# Fitting a helical minibinder to a bacterial transposase domain

## A surface of mixed chemistry

A site that mixes hydrophobic patches with charged side chains poses a double problem: a binder must cover the nonpolar surface while offering partners to the charges it shields from water. The target here, a bacterial transposase IS116/IS110/IS902 C-terminal domain-containing protein, presented such a site to a 67-residue minibinder with three helices.

Target sequence: MIPPFPYPTLFRSGQDIAASIVKELAHEALATRSRLSELDTQLAETLDRHPDAALVRSLPGMGATLTAEFLAIASGINRFPTGDQLACAAGLAPILKQSGKVSYQQRATGGDRTLKRIFYQSAFCALQRDPASRAFYDRKRAEGKRHHQCLIALARRRINVLHAILRNRQPYNIDHARNA

Starting binder sequence: MSREEVKEIYEGLIQLAEDNGFNVKDFLAEFIALALDRAEDSDDEDLAEDILDMIDYLIEFWNEDND

The predicted pose of the binder on its target:
């Protein structure tokens, strides 16, 4: 039995739904305690030793922490012959939002949730600081996409760019930016 | 969700991590990853958007504290 969540001051508006979800997610995060400890060890070792760190860091929005996390999980780009395969591994392959029947496609487990978070967070950061990412986002907004649909599309786009960076061993450059 | 509501969540998550001896960044990262999966799996579009708004604010606060 998981003990009561002792942080009752979390919400005012949307309180019943949001408080319940936050509590559930917090309990799930607590339950992964041993996995969290193992990941910390891998991150410290990966950043100092990985030959790809500079390449990954060259992508705007990939700071030291996100780079280390990616390298600890991905183990090398050869496991992913195409950018689409990396996107599938991250659970960011194109998803047909539900139309009443089962059109919603998920791979087993929806991919690695840590990879998905890495790329979503990287896209969020890139949107703030990278003109090519902002241009891509603005184009999707003009097409009528919602904000988060645009962010997820940006994340998937950036997975393909990162794959090309690693596959060709070329740091992020103007050609990558223009293809946004 | 509002930015103020999520700030309270953010501070609560930090406290929870510290009380349990977790690295704060690692705990927040795992919480965000789980929240992204919950939003993607949700059939309720309004709920999914609320979760995603929360995630965006959490990342914003994370960036303010660490960058």
């Amino acid at each position: 039995m998981i003990p009561p969540f002792p942080y009752p001051t979390l919400f005012r508006s949307g309180q019943d739904i949001a408080a319940s979800i936050v509590k559930e997610l917090a309990h799930e995060a607590l339950a992964t305690r041993s996995r969290l400890s193992e990941l910390d060890t891998q991150l410290a070792e990966t950043l100092d030793r990985h030959p790809d760190a500079a390449l990954v860091r060259s992508l705007p929005g990939m700071g030291a922490t996100l780079t280390a996390e990616f390298l600890a999980i991905a183990s090398g780009i050869n496991r992913f012959p195409t950018g689409d395969q990396l996107a599938c591994a991250a659970g960011l392959a194109p998803i047909l939002k539900q139309s009443g029947k089962v059109s919603y496609q998920q791979r087993a487990t929806g991919g690695d949730r840590t990879l998905k978070r890495i790329f979503y967070q990287s896209a969020f950061c890139a949107l703030q600081r990278d003109p090519a990412s902002r241009a891509f986002y603005d184009r999707k907004r003009a097409e009528g996409k919602r904000h988060h649909q645009c962010l997820i599309a940006l994340a998937r786009r950036r997975i393909n760019v990162l794959h090309a960076i690693l596959r060709n061993r070329q740091p992020y450059n103007i050609d990558h930016a223009r293809n946004a | 969700m509002s930015r103020e509501e999520v700030k309270e969540i953010y501070e609560g998550l930090i406290q929870l991590a510290e009380d349990n001896g977790f690295n704060v960044k690692d705990f927040l990262a795992e919480f965000i990853a789980l929240a992204l999966d919950r939003a993607e799996d949700s059939d309720d579009e309004d709920l999914a958007e609320d979760i995603l708004d929360m995630i965006d604010y959490l990342i914003e606060f994370w960036n303010e504290d660490n960058d």

At each step, a script introduced mutations into the parent sequence, meaning the best design so far, and the variant was compared with it. All structures and binding effects were computed and would need experiments to confirm them. Residues belong to the binder unless identified as the target's.

## The helical faces

The first step combined Ile9Val and Asp56Gln. Ile9, in helix 1, lay against target Leu10, Phe11 and Val22, while Asp56, in helix 3, hydrogen-bonded to target Tyr120, His147 and His148. The predicted binding outlook was strongly negative. No reliable bound arrangement emerged, so reduced packing and disrupted hydrogen bonding were only possible explanations.

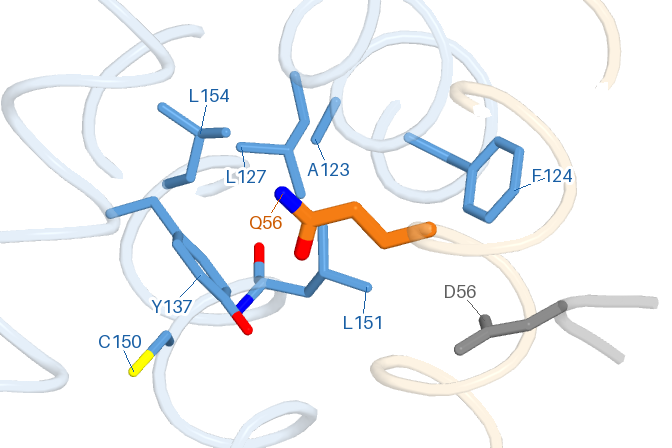
Asp56Gln, with the old side chain in gray, the new one in orange, and target residues including Phe124, Leu127 and Tyr137 in blue. These views use one predicted model apiece and draw its polar contacts as dashes; a bond that most other predictions lack is treated as absent in the text.

Glu30Leu and Glu40Ile replaced helix 2 carboxylates that formed salt bridges with target Arg113 and Lys116, respectively. Modelled binding worsened. The binder shifted, placing Leu30 against target Ala29, Thr32 and Arg33, and Ile40 against target Lys116, Tyr120 and Ile152. The new packing apparently did not repay the loss of charge pairing.

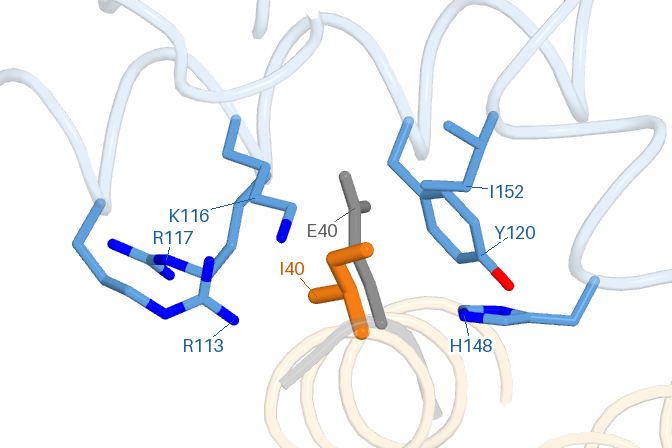
Glu40Ile, shown with target Lys116, Tyr120 and Ile152.

The next step joined Ile9Val and Asp19Phe in helix 1 with Glu30Trp and Glu40Trp. Asp19 had no persistent partner, whereas the others supplied the packing and salt bridges just described. The computed verdict on binding was very unfavorable. The binder could not be placed with confidence; bulky indoles may have been poor substitutes for carboxylates facing basic residues.

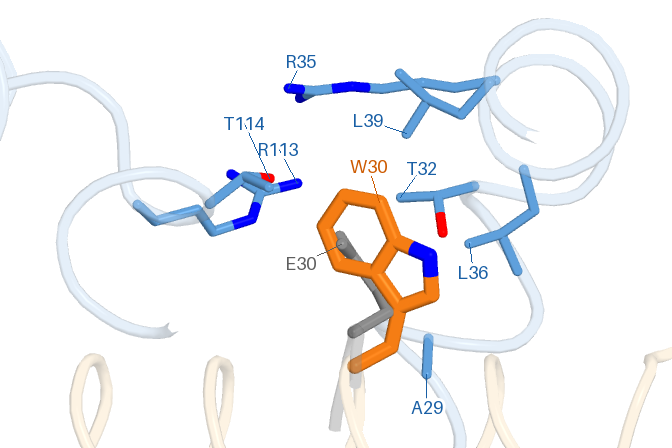
Glu30Trp, shown with target Ala29, Thr32, Leu36 and Arg113.

Leu16Phe in helix 1 was accompanied by Ala29Gly, Leu34Asn and Arg38Leu in helix 2. Leu16 had touched target Leu30, Ala29 target Arg117, and Leu34 target Glu28, Ala29 and Arg113; Arg38 had paired with target Glu24 and Glu28. Predicted binding was weaker than that of the parent sequence. Phe16 lay against target Pro3, Phe5, Pro6 and Ala26, while the Gly29 backbone and Asn34 hydrogen-bonded to target Arg117 and Arg113, respectively. Leu38 retained only packing with target Leu25. The lost salt bridges and glycine's low helix propensity were plausible costs.

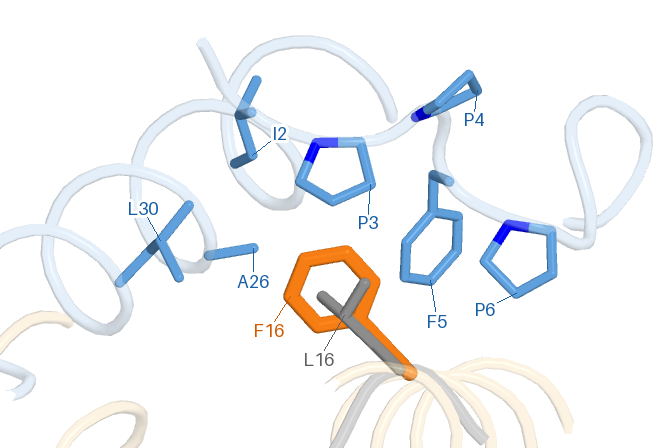
Leu16Phe, shown with target Pro3, Phe5, Pro6, Ala26 and Leu30.

Glu5Arg, Leu16Met, Glu49Ile and Asp56Ser altered helices 1 and 3. Glu5 had grazed target Leu10, Leu16 had met target Leu30, and both Glu49 and Asp56 had hydrogen-bonded to target His148. The outlook for binding was, by prediction, much poorer. No dependable complex was obtained, although removing acidic partners from this histidine might have contributed.

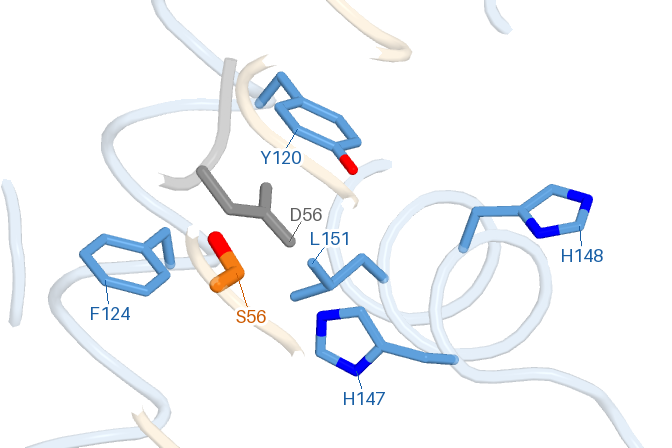
Asp56Ser, shown with target Tyr120, Phe124, His147 and His148.

## The first loop and the central helix

Phe22Val and Glu49Gln changed a loop residue resting on target Leu30 and Arg33, and a hydrogen-bond partner of target His148. Binding declined in the model. Val22 kept the same neighbors, while Gln49 hydrogen-bonded to target Arg146 instead. Either valine's smaller surface or the missing negative charge could have been responsible.

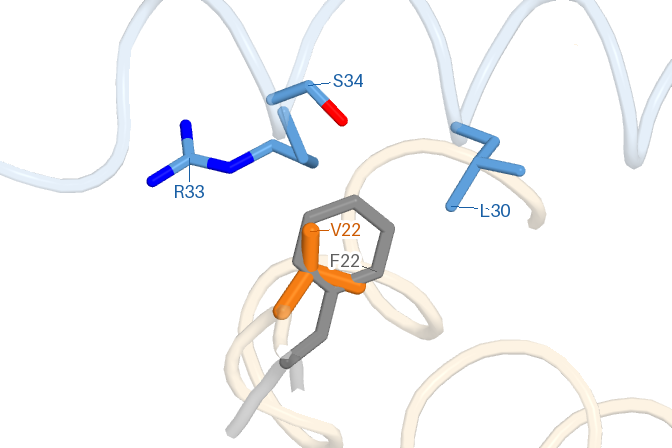
Phe22Val, shown with target Leu30, Arg33 and Ser34.

Ala29Leu enlarged a side chain touching target Arg117, and Glu40Ile removed a carboxylate paired with target Lys116. The pair was evaluated for binding, and the prediction was very unfavorable. No well-defined binding mode remained. Since Ile40 had earlier appeared in a variant that did adopt one, crowding by Leu29 was a possible additional burden.

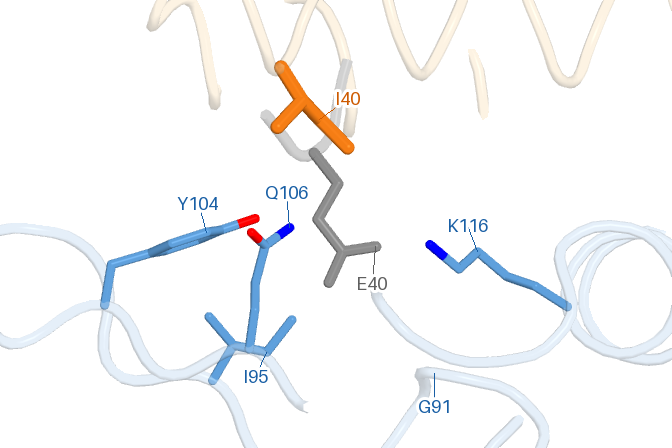
Glu40Ile, shown with target Ile95, Tyr104, Gln106 and Lys116.

Phe22Arg and Glu40Asp exchanged the ring beside target Leu30 and Arg33 for a cation and shortened the acid facing target Lys116. This variant was predicted to bind more strongly and became the parent sequence. Arg22 hydrogen-bonded to target Ser34 and to the backbone of target Ala29 and Thr32. Asp40 preserved the salt bridge and added a hydrogen bond to target Tyr120. These polar interactions probably outweighed the separation of Ile51 from target Ile21, though neither mutation could be credited alone.

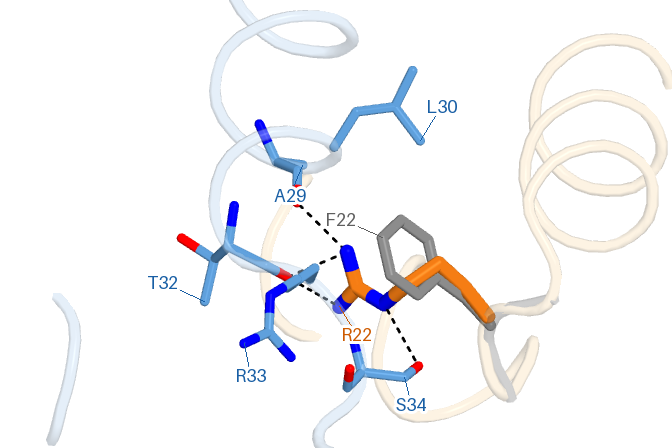
Phe22Arg, shown with target Ala29, Thr32, Arg33 and Ser34.

On this background, Ile9Leu and Ala33Asp were introduced. Ile9 had contacted target Leu10 and Val22, and Ala33, in helix 2, had nestled against target Arg117, Tyr120 and Gln121. The computed binding outlook was sharply negative. Leu9 kept the same partners, and Asp33 gained a salt bridge to target Arg117 and a hydrogen bond to target Thr114, but Asp37 lost its pairing with target Lys116. Desolvating a carboxylate in a space suited to a methyl group may have cost more than the new bonds returned.

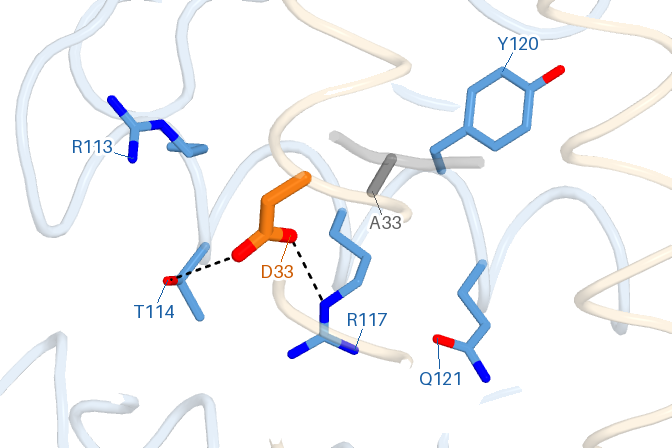
Ala33Asp, shown with target Arg113, Thr114 and Arg117.

Leu36Phe in helix 2 came with Glu45Ala in helix 3. Leu36 had fitted against target Tyr120, Leu151 and Ile152, while Glu45 had made no lasting contact. Predicted binding worsened. Ala45 remained unengaged, and Phe36 added target His148 to the existing partners, but the bridge from Asp37 to target Lys116 was lost. The larger ring may have disturbed the neighboring helical turn.

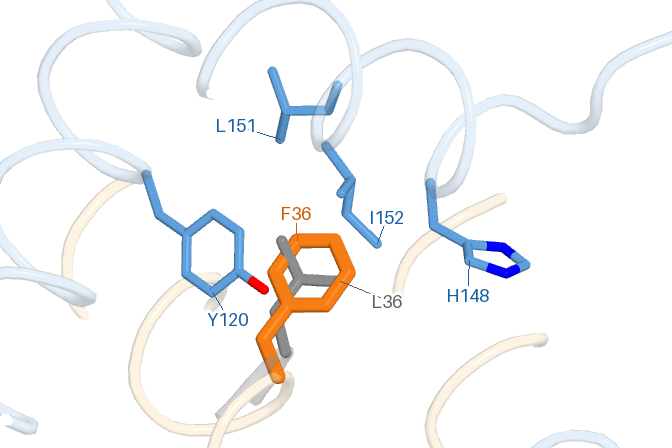
Leu36Phe, shown with target Tyr120, His148, Leu151 and Ile152.

Glu8Asp, Glu30Gln, Asp50Asn and Ile59Leu spanned all three helices. Glu8 had touched target Thr9, Glu30 target Ala29, Thr32 and Gln121, and Ile59 target His147; Asp50 had no regular partner. Expected binding was about on par with that of the parent sequence, which was retained. Asp8 only brushed its partner, Asn50 stayed free, Gln30 kept target Ala29 and Thr32, and Leu59 met target Tyr120, Gln121 and Phe124. Glu30 formed no salt bridge in this parent sequence, which may explain why a similarly shaped amide was tolerated.

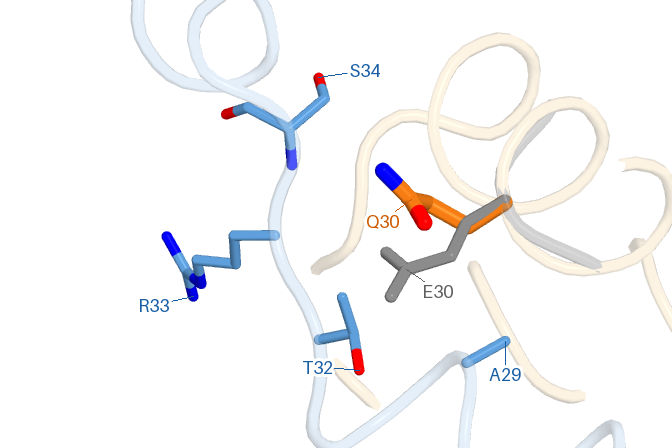
Glu30Gln, shown with target Ala29, Thr32 and Arg33.

## The loop and the flanks of the interface

Leu16Tyr, Arg22Leu, Glu30Ile and Asn63Trp were then combined. The first three positions had engaged the target helix between Ala29 and Ser34, while Asn63, in helix 3, had skimmed target Gln128, Arg134 and His147. The computed assessment of binding was very unfavorable. With no trustworthy placement of the binder, contacts could not explain the result.

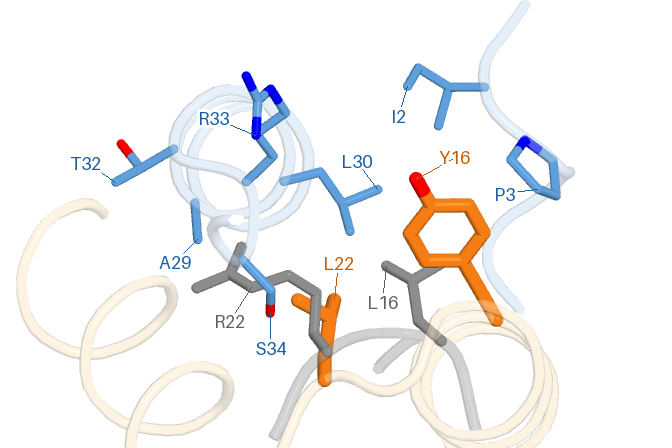
Arg22Leu and Leu16Tyr, shown with target Pro3, Leu30, Arg33 and Ser34.

Another step comprised Arg22Val, Ala33Ser, Ser42Thr and Glu49Gln. Arg22 had supplied the loop's hydrogen bonds, Ala33 had sat against target Arg117, Tyr120 and Gln121, loop residue Ser42 had grazed target Arg107, and Glu49 had paired with target Arg146. The predicted outlook for binding was much worse. Val22 merely rested on target Leu30 and Arg33, and Thr42 had no stable partner. Ser33 and Gln49 hydrogen-bonded to target Arg117 and His148, respectively. Added polarity at position 33 and the lost salt bridge were plausible causes, consistent with earlier steps.

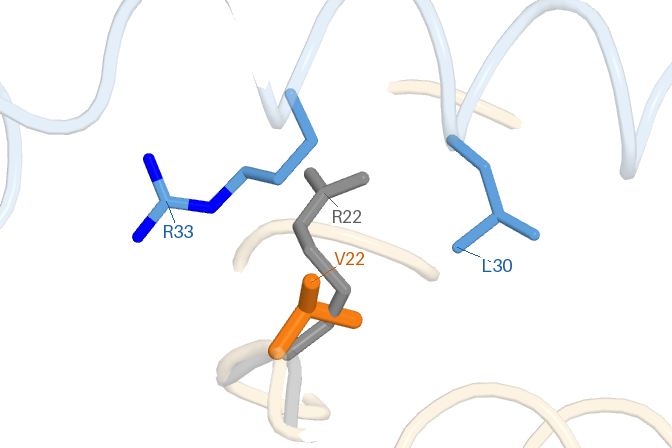
Arg22Val, shown with target Leu30 and Arg33.

Leu16Ala, Asp37Glu, Ala48Gly and Glu49Asp followed. Leu16 had covered target Leu30, Asp37 in helix 2 had bridged target Arg113 and Lys116, and Glu49 had paired with target Arg146; Ala48 in helix 3 had no sustained contact. Modelled binding fell steeply. In the shifted complex, Ala16 scarcely reached target Phe5 and Pro6, and Glu37 only grazed target Arg117, although Asp49 kept the salt bridge. Lost leucine packing and a glycine within the helix may have unsettled the fit.

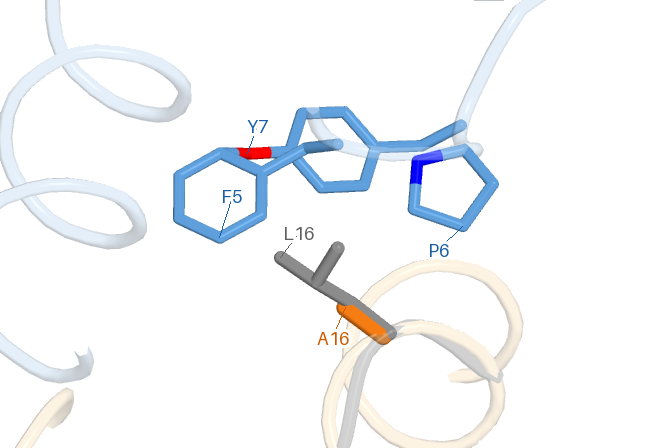
Leu16Ala, shown with target Phe5, Pro6 and Tyr7.

Arg22Leu removed the loop's hydrogen-bonding side chain, and Leu34His replaced a leucine lying against target Glu28, Ala29 and Arg117. The predicted effect on binding was roughly neutral, and the parent sequence was kept. The binder shifted, with Leu22 touching target Arg33, His34 hydrogen-bonding to target Glu28, and Arg38 forming a salt bridge with that same glutamate. Either these gains compensated, or the Arg22 hydrogen bonds had contributed little.

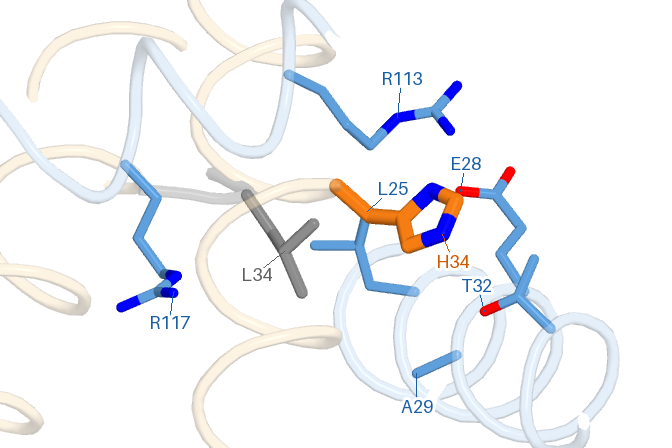
Leu34His, shown with target Glu28, Ala29, Arg113 and Arg117.

Arg22Phe was combined with Lys25Glu, Asp37Glu and Asn63Phe. Arg22 had hydrogen-bonded to target Ala29, Thr32 and Ser34, and Lys25, in helix 2, had touched target Gln128 near the like charge of target Arg129. Asp37 had paired with target Arg113 and Lys116, while Asn63 had made only glancing contacts. Predicted binding was stronger than that of the parent sequence, and the mutations were carried forward.

Phe22 covered target Leu30, Arg33 and Ser34. Glu25 touched target Cys125 and formed a salt bridge with target Arg129, while Glu37 kept the bridge to target Arg113. Phe63 settled among target Leu127, Arg134, Tyr137 and His147, and Asp67 gained bonds to target Gln128 and Arg134. Turning repulsion into attraction and covering a partly aromatic patch were likely benefits, although no mutation was tested alone.

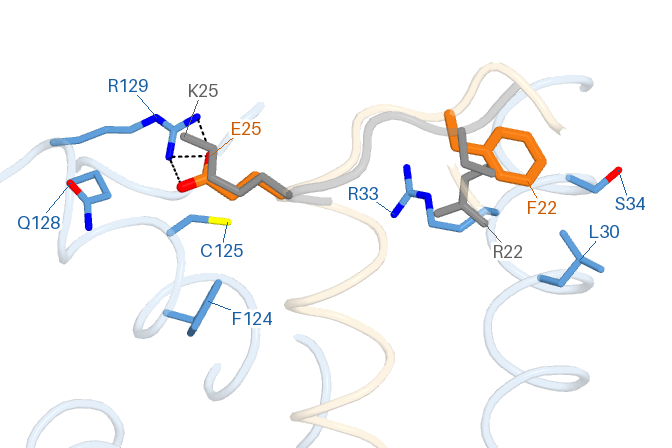
Arg22Phe and Lys25Glu, shown with target Leu30, Arg33, Cys125 and Arg129.

## The assembled interface

This variant was the best overall and was predicted to bind far better than the starting design. It carried Lys25Glu, Asp37Glu, Glu40Asp and Asn63Phe, position 22 having returned to phenylalanine.

Final binder sequence: MSREEVKEIYEGLIQLAEDNGFNVEDFLAEFIALALERADDSDDEDLAEDILDMIDYLIEFWFEDND

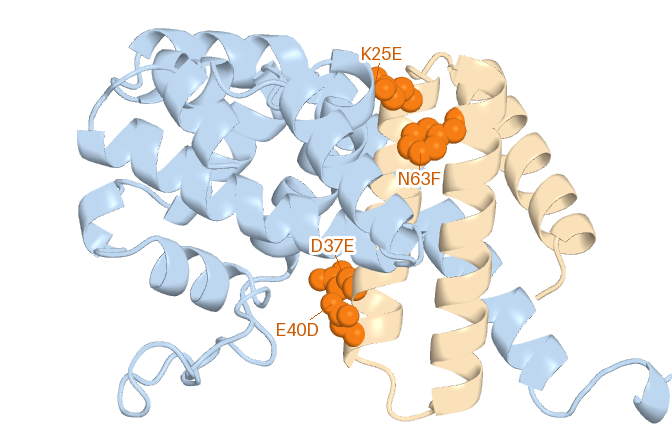
The final complex, with the target in pale blue, the binder in pale orange and the side chains that differ from the start as orange spheres.

The predictions favored acidic side chains opposite the target's basic residues: Glu25 facing target Arg129, an acid at 37 facing target Arg113, Asp40 facing target Lys116, and Glu49, Asp53 and Asp56 around target Arg146. They also favored nonpolar packing, with Phe27, Phe31 and Leu34 along the target helix bearing Ala29, a small Ala33 and an aliphatic Leu36 against target Tyr120, Ile59 and Trp62 against target Phe124, and Phe63 beside target Tyr137. Position 22 was more permissive, accommodating phenylalanine, arginine and, in one combination, leucine.

The predictions argued against hydrophobic replacements at 30 and 40, polar residues at 33, valine at 22, phenylalanine at 36, and the substitutions tried at Ile9, Leu16, Ala29, Glu49 and Asp56. Because mutations always came in groups, these preferences remained inferences. Overall, the models favored keeping the closely packed helical face intact while matching charges and extending packing at its edges.